A binder at this site must cover exposed hydrophobic side chains while accommodating the lysines, arginines and glutamines among them. The mostly helical surface belongs to a TrmB family transcriptional regulator from Eubacteriales, and the binder is an antibody Fv. Structures and outcomes are computed rather than measured, with each effect drawn from a comparison of predicted interfaces.

Target: MKAQFITAEEVQDVLGVSRSKAYQIVQGMNRELKAQGFITISGKCPIAYFRKKFYGLEFDQNDRITPAPCSA

Starting Fv: VH: QVQLVQSGAEVKKPGASVKLSCKASGFTFTNYNISWVRQAPGQGLEWMGEIGPEYNIPNYAQKFQGRVTITADTSTSTAYMELSSLRSEDTAVYYCARNALYFDSSAPYGITFLLDSWGQGTLVTVSS VL: DIQMTQSPSSLSASVGDKVTITCHASQGIGGALAWYQQKPGKAPKPLIYAASNLESGVPSRFSGGGSGADYTLTISSLQPEDFATYYCQQNGKDPWTFGQGTKVEIK

Numbering is sequential along each chain. Binder residues are marked VH or VL, and unmarked residues are the target's. Each trial modifies the incumbent, the best design so far.

## Trial 1

VH Y55M/N99D is combined with VL D94Y. VH Y55 rests against Y23 and hydrogen-bonds to S42, VH N99 makes a backbone hydrogen bond with Q24, and VL D94 bonds to S18 and salt-bridges K21. The calculation disfavors the set. No reliable pose emerges, so contacts cannot explain the loss.

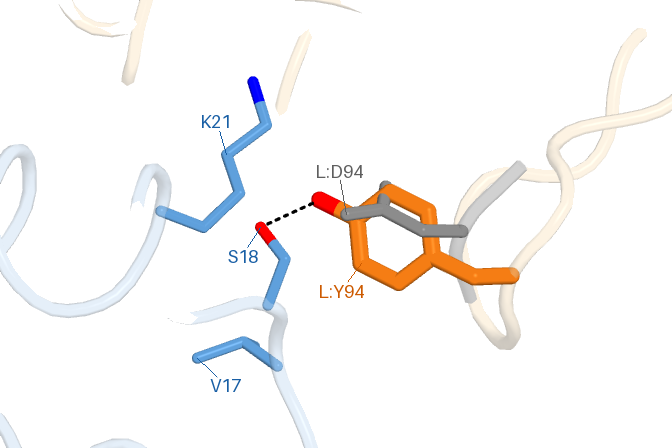
VL D94Y near V17, S18 and K21, with the old side chain gray, the new one orange and target residues blue. The close-ups each come from a single predicted structure, whose polar contacts are dashed; the description keeps to bonds found in a majority of the models.

## Trial 2

VH N99D and VL D94Y recur without VH Y55M, again altering partners of Q24, S18 and K21. The pair is predicted to impair binding. The pose is again uncertain; removing an acid beside K21 may contribute, but neither replacement is isolated.

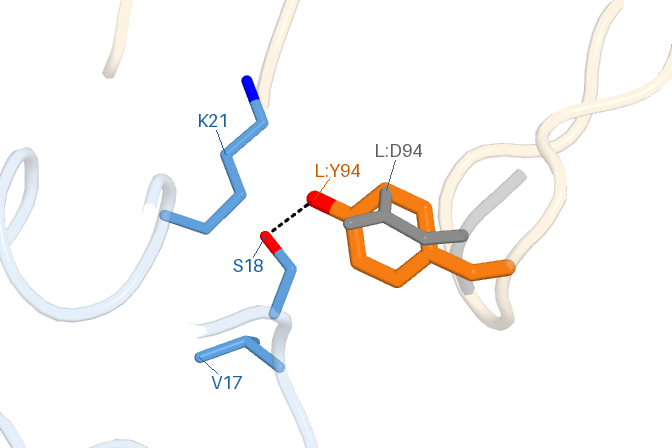
VL D94Y beside target V17, S18 and K21.

## Trial 3

VH Y109L removes a ring lying against F54 and L57, while VL N91D changes a residue without lasting target contact. This is predicted to be beneficial, and both enter the incumbent. VH L109 only grazes K53 and F54, and VL D91 has no steady partner, leaving the gain unexplained.

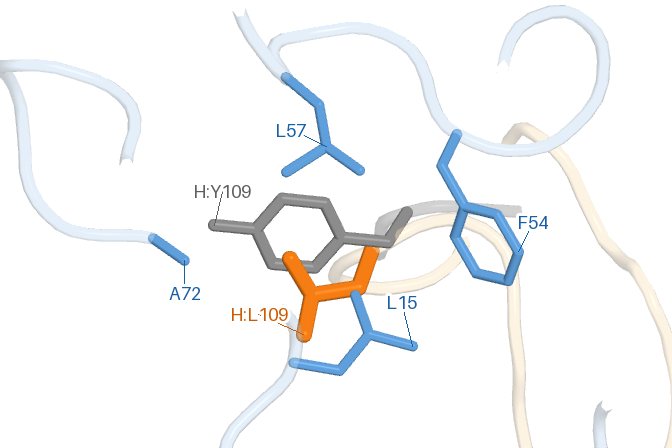
VH Y109L with target L15, F54, L57 and A72.

## Trial 4

VH N31S/A100L accompanies VL D94M. VH N31 leans on target R31, VH A100 brushes Q24, and VL D94 engages S18 and K21. The variant is far less likely to bind, by the model. It cannot be placed confidently, so loss of the K21 salt bridge is only a possible cause.

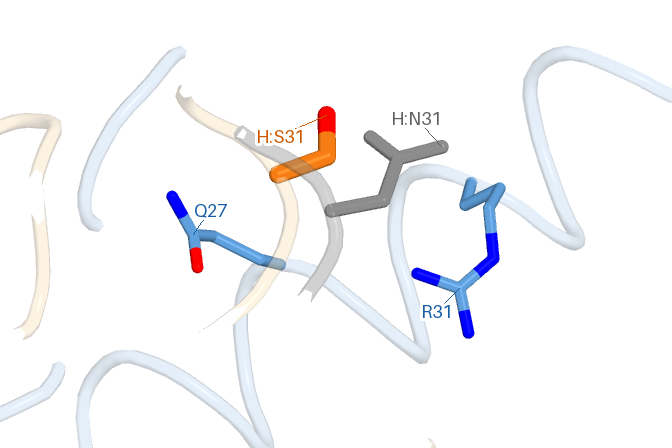
VH N31S near target Q27 and R31.

## Trial 5

VH G52N adds a side chain at a CDR-H2 position with no persistent contact. It is expected to enhance affinity and is kept. VH N52 sits against S20 and hydrogen-bonds to Q27, while VH E50 gains packing with K21 and VH Y55 reaches Q27 and the G43 backbone. The small amide probably fills unused space while satisfying a polar neighbor.

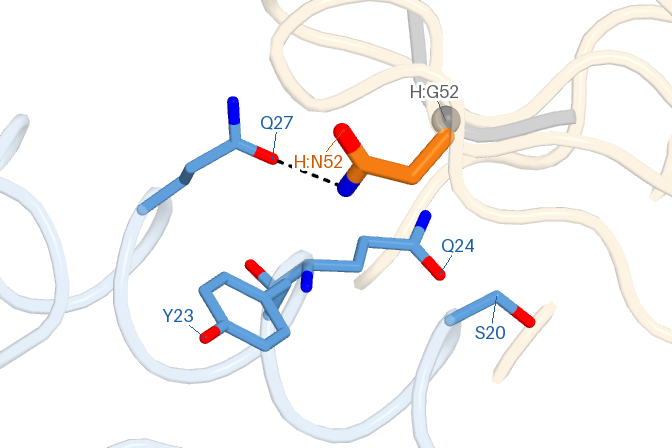
VH G52N among target S20, Y23, Q24 and Q27.

## Trial 6

The replacements are VH N31R/Y55R/I111L. VH N31 hydrogen-bonds to target R31, VH Y55 contacts Y23, Q27, S42 and G43, and VH I111 meets F54. The set is predicted to be deleterious. VH R31 lies close to target R31, suggesting charge repulsion, and VH R55 loses Q27 and G43. Although VH L111 adds I25, VH T30 loses its bond to Q27 and VH F113 leaves Q24.

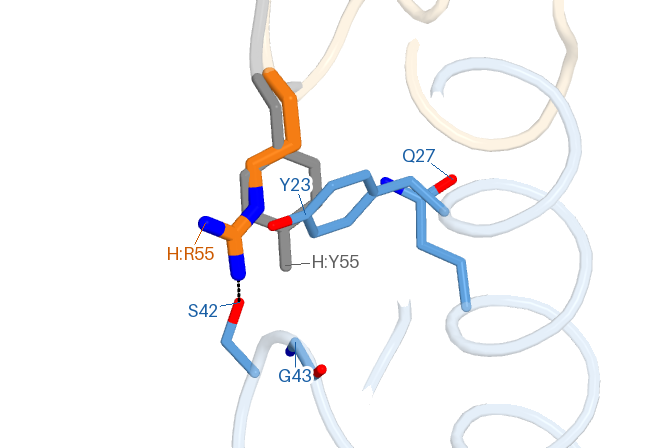
VH Y55R with target Y23, Q27, S42 and G43.

## Trial 7

VH Y55W/P108I comes with VL W96S. VH Y55 spans Y23, Q27, S42 and G43, VH P108 has no regular partner, and VL W96 lies against K21. The calculation favors the combination, which becomes the incumbent.

VH W55 covers Y23, S42 and G43, and VH I108 skims L57. VL S96 makes no steady contact, and VL D91 takes over the K21 salt bridge from VL D94, while VH N59 loses its bond to S18. The broader ring or the rearranged charge pairing could account for the gain.

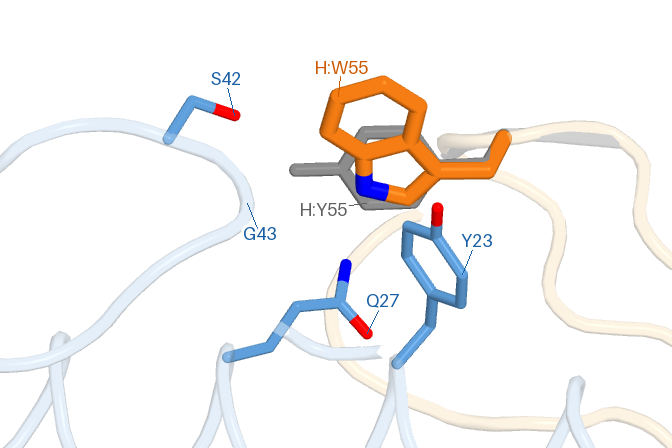
VH Y55W with target Y23, Q27, S42 and G43.

## Trial 8

VH E50Y/W55I replaces an acid paired with K21 and the ring covering Y23, S42 and G43. Affinity is expected to fall sharply. The model finds no dependable pose, though losing either the charge or the flat aromatic surface is a plausible cost.

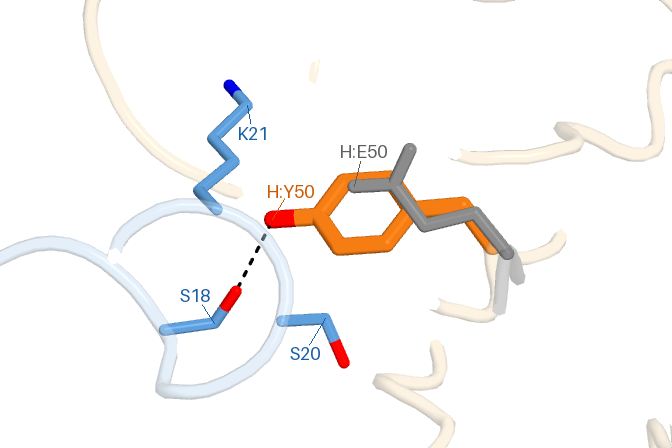
VH E50Y near target S18, S20 and K21.

## Trial 9

In VH N31D/Y32E/A107T, the outgoing asparagine contacts target R31, the tyrosine just reaches Q24, and the alanine has no stable contact. The replacements are predicted to improve binding and are carried forward. VH D31 and VH E32 both salt-bridge target R31; the former adds a backbone hydrogen bond there, and the latter bonds to Q24. VH T107 remains unengaged. Charge complementarity is the likely reason, though no replacement is tested alone.

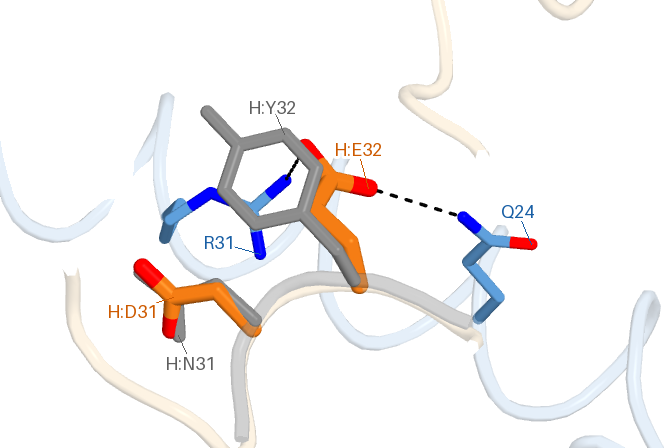
VH N31D/Y32E with target Q24 and R31.

## Trial 10

VH D31E lengthens an acid that salt-bridges target R31. The change is predicted to be neutral, so the incumbent stays. The glutamate keeps the packing and backbone hydrogen bond but loses the bridge, which may be dispensable with VH E32 nearby.

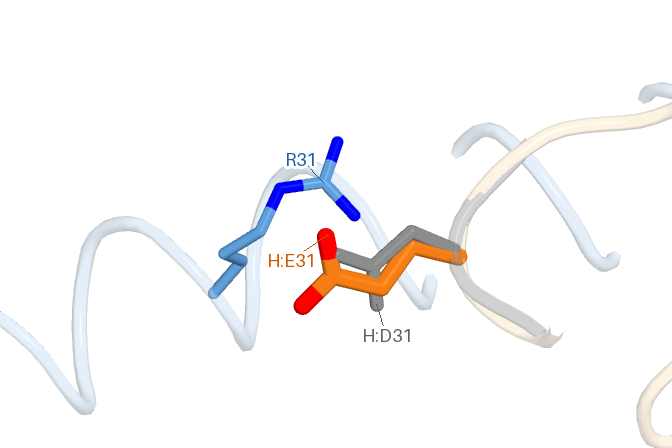
VH D31E beside target R31.

## Trial 11

VH A100I enlarges a residue in glancing contact with Q24. The calculation shows no real preference, and alanine is retained. Isoleucine touches Q24 just as lightly, so its bulk apparently adds little to the interface.

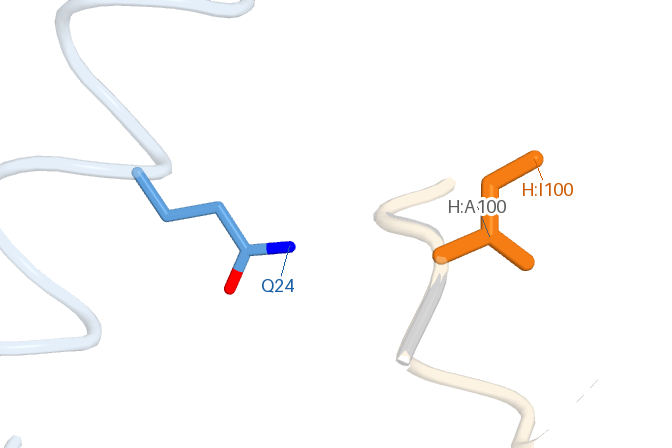
VH A100I beside target Q24.

## Trial 12

VH I111A trims a side chain nestled against I25 and F54. Expected affinity is about the same, and the incumbent stands. Alanine keeps F54 but gives up I25, suggesting that this particular contact contributes little.

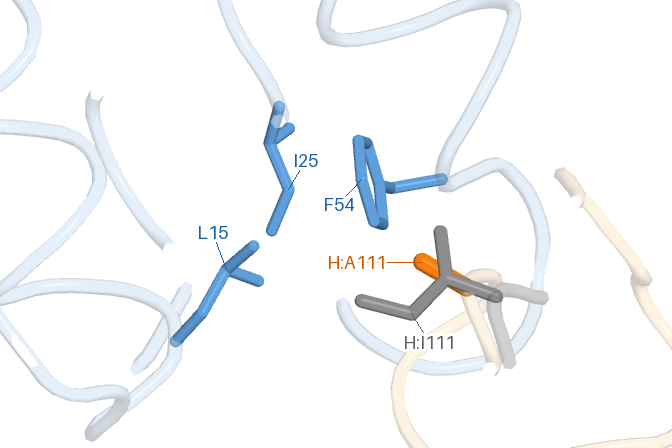
VH I111A with target L15, I25 and F54.

## Trial 13

VH L101A/F103I/F113L shrinks hydrophobic side chains in CDR-H3. VH L101 contacts Q24 and I25, VH F103 lies across target G28, M29, E32, K53 and F54, and VH F113 meets K21 and Q24. The set is strongly disfavored by the calculation. VH A101 loses I25, VH I103 trades G28 and E32 for I25, and VH L113 loses Q24. The smaller groups probably cover the helix less completely.

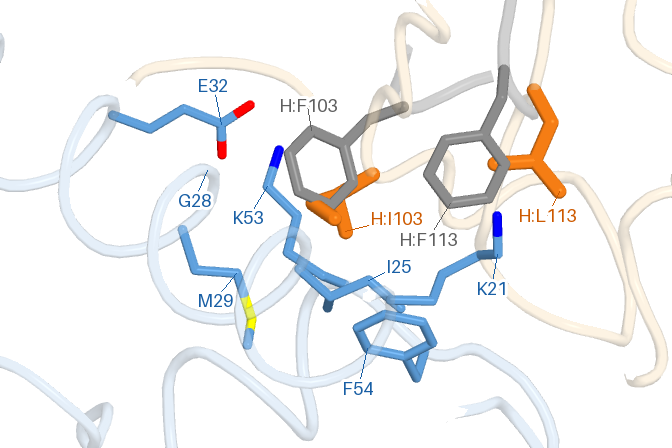
VH F103I/F113L with target K21, I25, G28, M29, E32, K53 and F54.

## Trial 14

VH I57L/F103K/F113K changes the isoleucine against R19, S20 and Y23, along with the phenylalanines at the M29 patch and at K21 and Q24. This is predicted to impair binding severely. VH L57 keeps the same partners, but VH K103 retains only the like-charged K53. VH K113 bonds to Q24 and lies against K21, whose salt bridge with VH E50 disappears. Lysines seem poorly suited to these already positive surroundings.

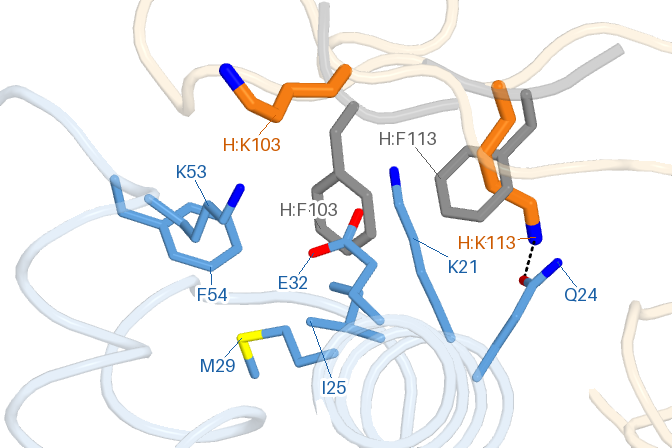
VH F103K/F113K with target K21, Q24, I25, M29, E32, K53 and F54.

## Trial 15

Next is VH N33S/F103Y/L109I. VH N33 hydrogen-bonds to Q24 and the S20 backbone, VH F103 occupies the M29 patch, and VH L109 brushes L15 and F54. By the model, binding becomes much less likely.

VH S33 keeps only the Q24 bond. VH Y103 bonds to the M29 backbone but stops packing against G28, M29 and F54. VH I109 settles against L15, VH N52 and VH I57 gain bonds to S20, and VH L101 loses Q24. The hydroxyl may displace the ring, though the shorter VH S33 could also be responsible.

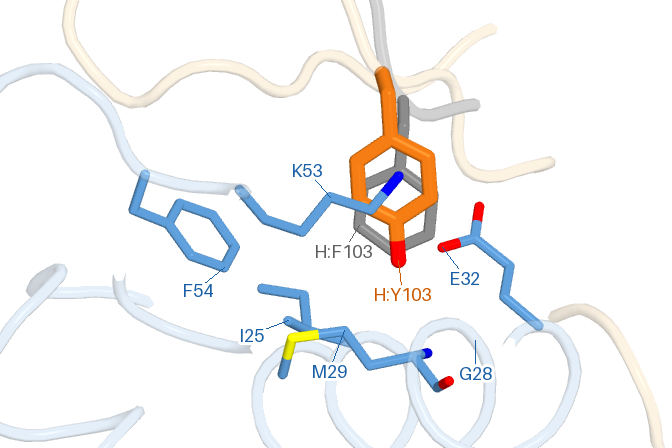
VH F103Y with target I25, G28, M29, E32, K53 and F54.

## Trial 16

VH D31S/F113L is joined by VL D91L. VH D31 salt-bridges target R31, VH F113 contacts K21 and Q24, and VL D91 pairs with K21. The set is predicted to be highly deleterious. VH S31 keeps just the backbone bond, VH L113 loses Q24, VL L91 disengages, and VH E54 loses packing with Q27. VL D94 regains S18 and K21, apparently too little to offset the lost packing and charge.

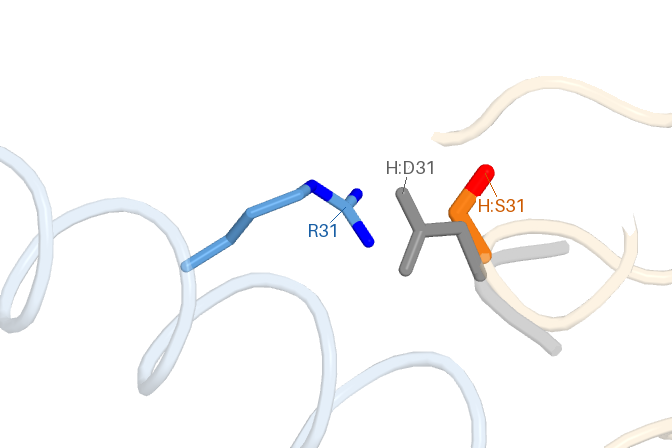
VH D31S beside target R31.

## The resulting design

The best design overall comes from trial 9 and is strongly favored by the calculation over the start. It carries VH N31D/Y32E/G52N/Y55W/A107T/P108I/Y109L and VL N91D/W96S, and its interface is predicted with confidence.

Final Fv: VH: QVQLVQSGAEVKKPGASVKLSCKASGFTFTDENISWVRQAPGQGLEWMGEINPEWNIPNYAQKFQGRVTITADTSTSTAYMELSSLRSEDTAVYYCARNALYFDSSTILGITFLLDSWGQGTLVTVSS VL: DIQMTQSPSSLSASVGDKVTITCHASQGIGGALAWYQQKPGKAPKPLIYAASNLESGVPSRFSGGGSGADYTLTISSLQPEDFATYYCQQDGKDPSTFGQGTKVEIK

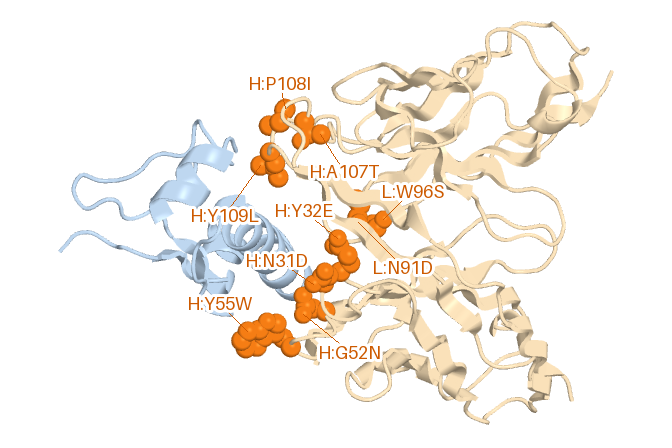
The final complex, with the target pale blue, the binder pale orange and side chains that differ from the start as orange spheres.

## What the target asks of a binder

The predictions favor acids facing the target's basic residues: VH E50 and VL D91 at K21, and VH D31 and VH E32 at R31, with glutamate about equally acceptable at VH 31. Small amides at VH 33 and VH 52 serve S20, Q24 and Q27, and VH G52N is the only gain traced to a single replacement.

The favored packing uses VH W55 against Y23, VH I57 by R19 and S20, VH L101 over Q24 and I25, VH F103 at the M29 patch, and VH F113 along K21 and Q24. VH 100 tolerates a larger hydrophobic side chain and VH 111 a smaller one.

On the evidence of combined replacements, the predictions argue against placing positive charge near target K21, R31 or K53, removing the acids paired with K21, and making the CDR-H3 phenylalanines smaller or more polar.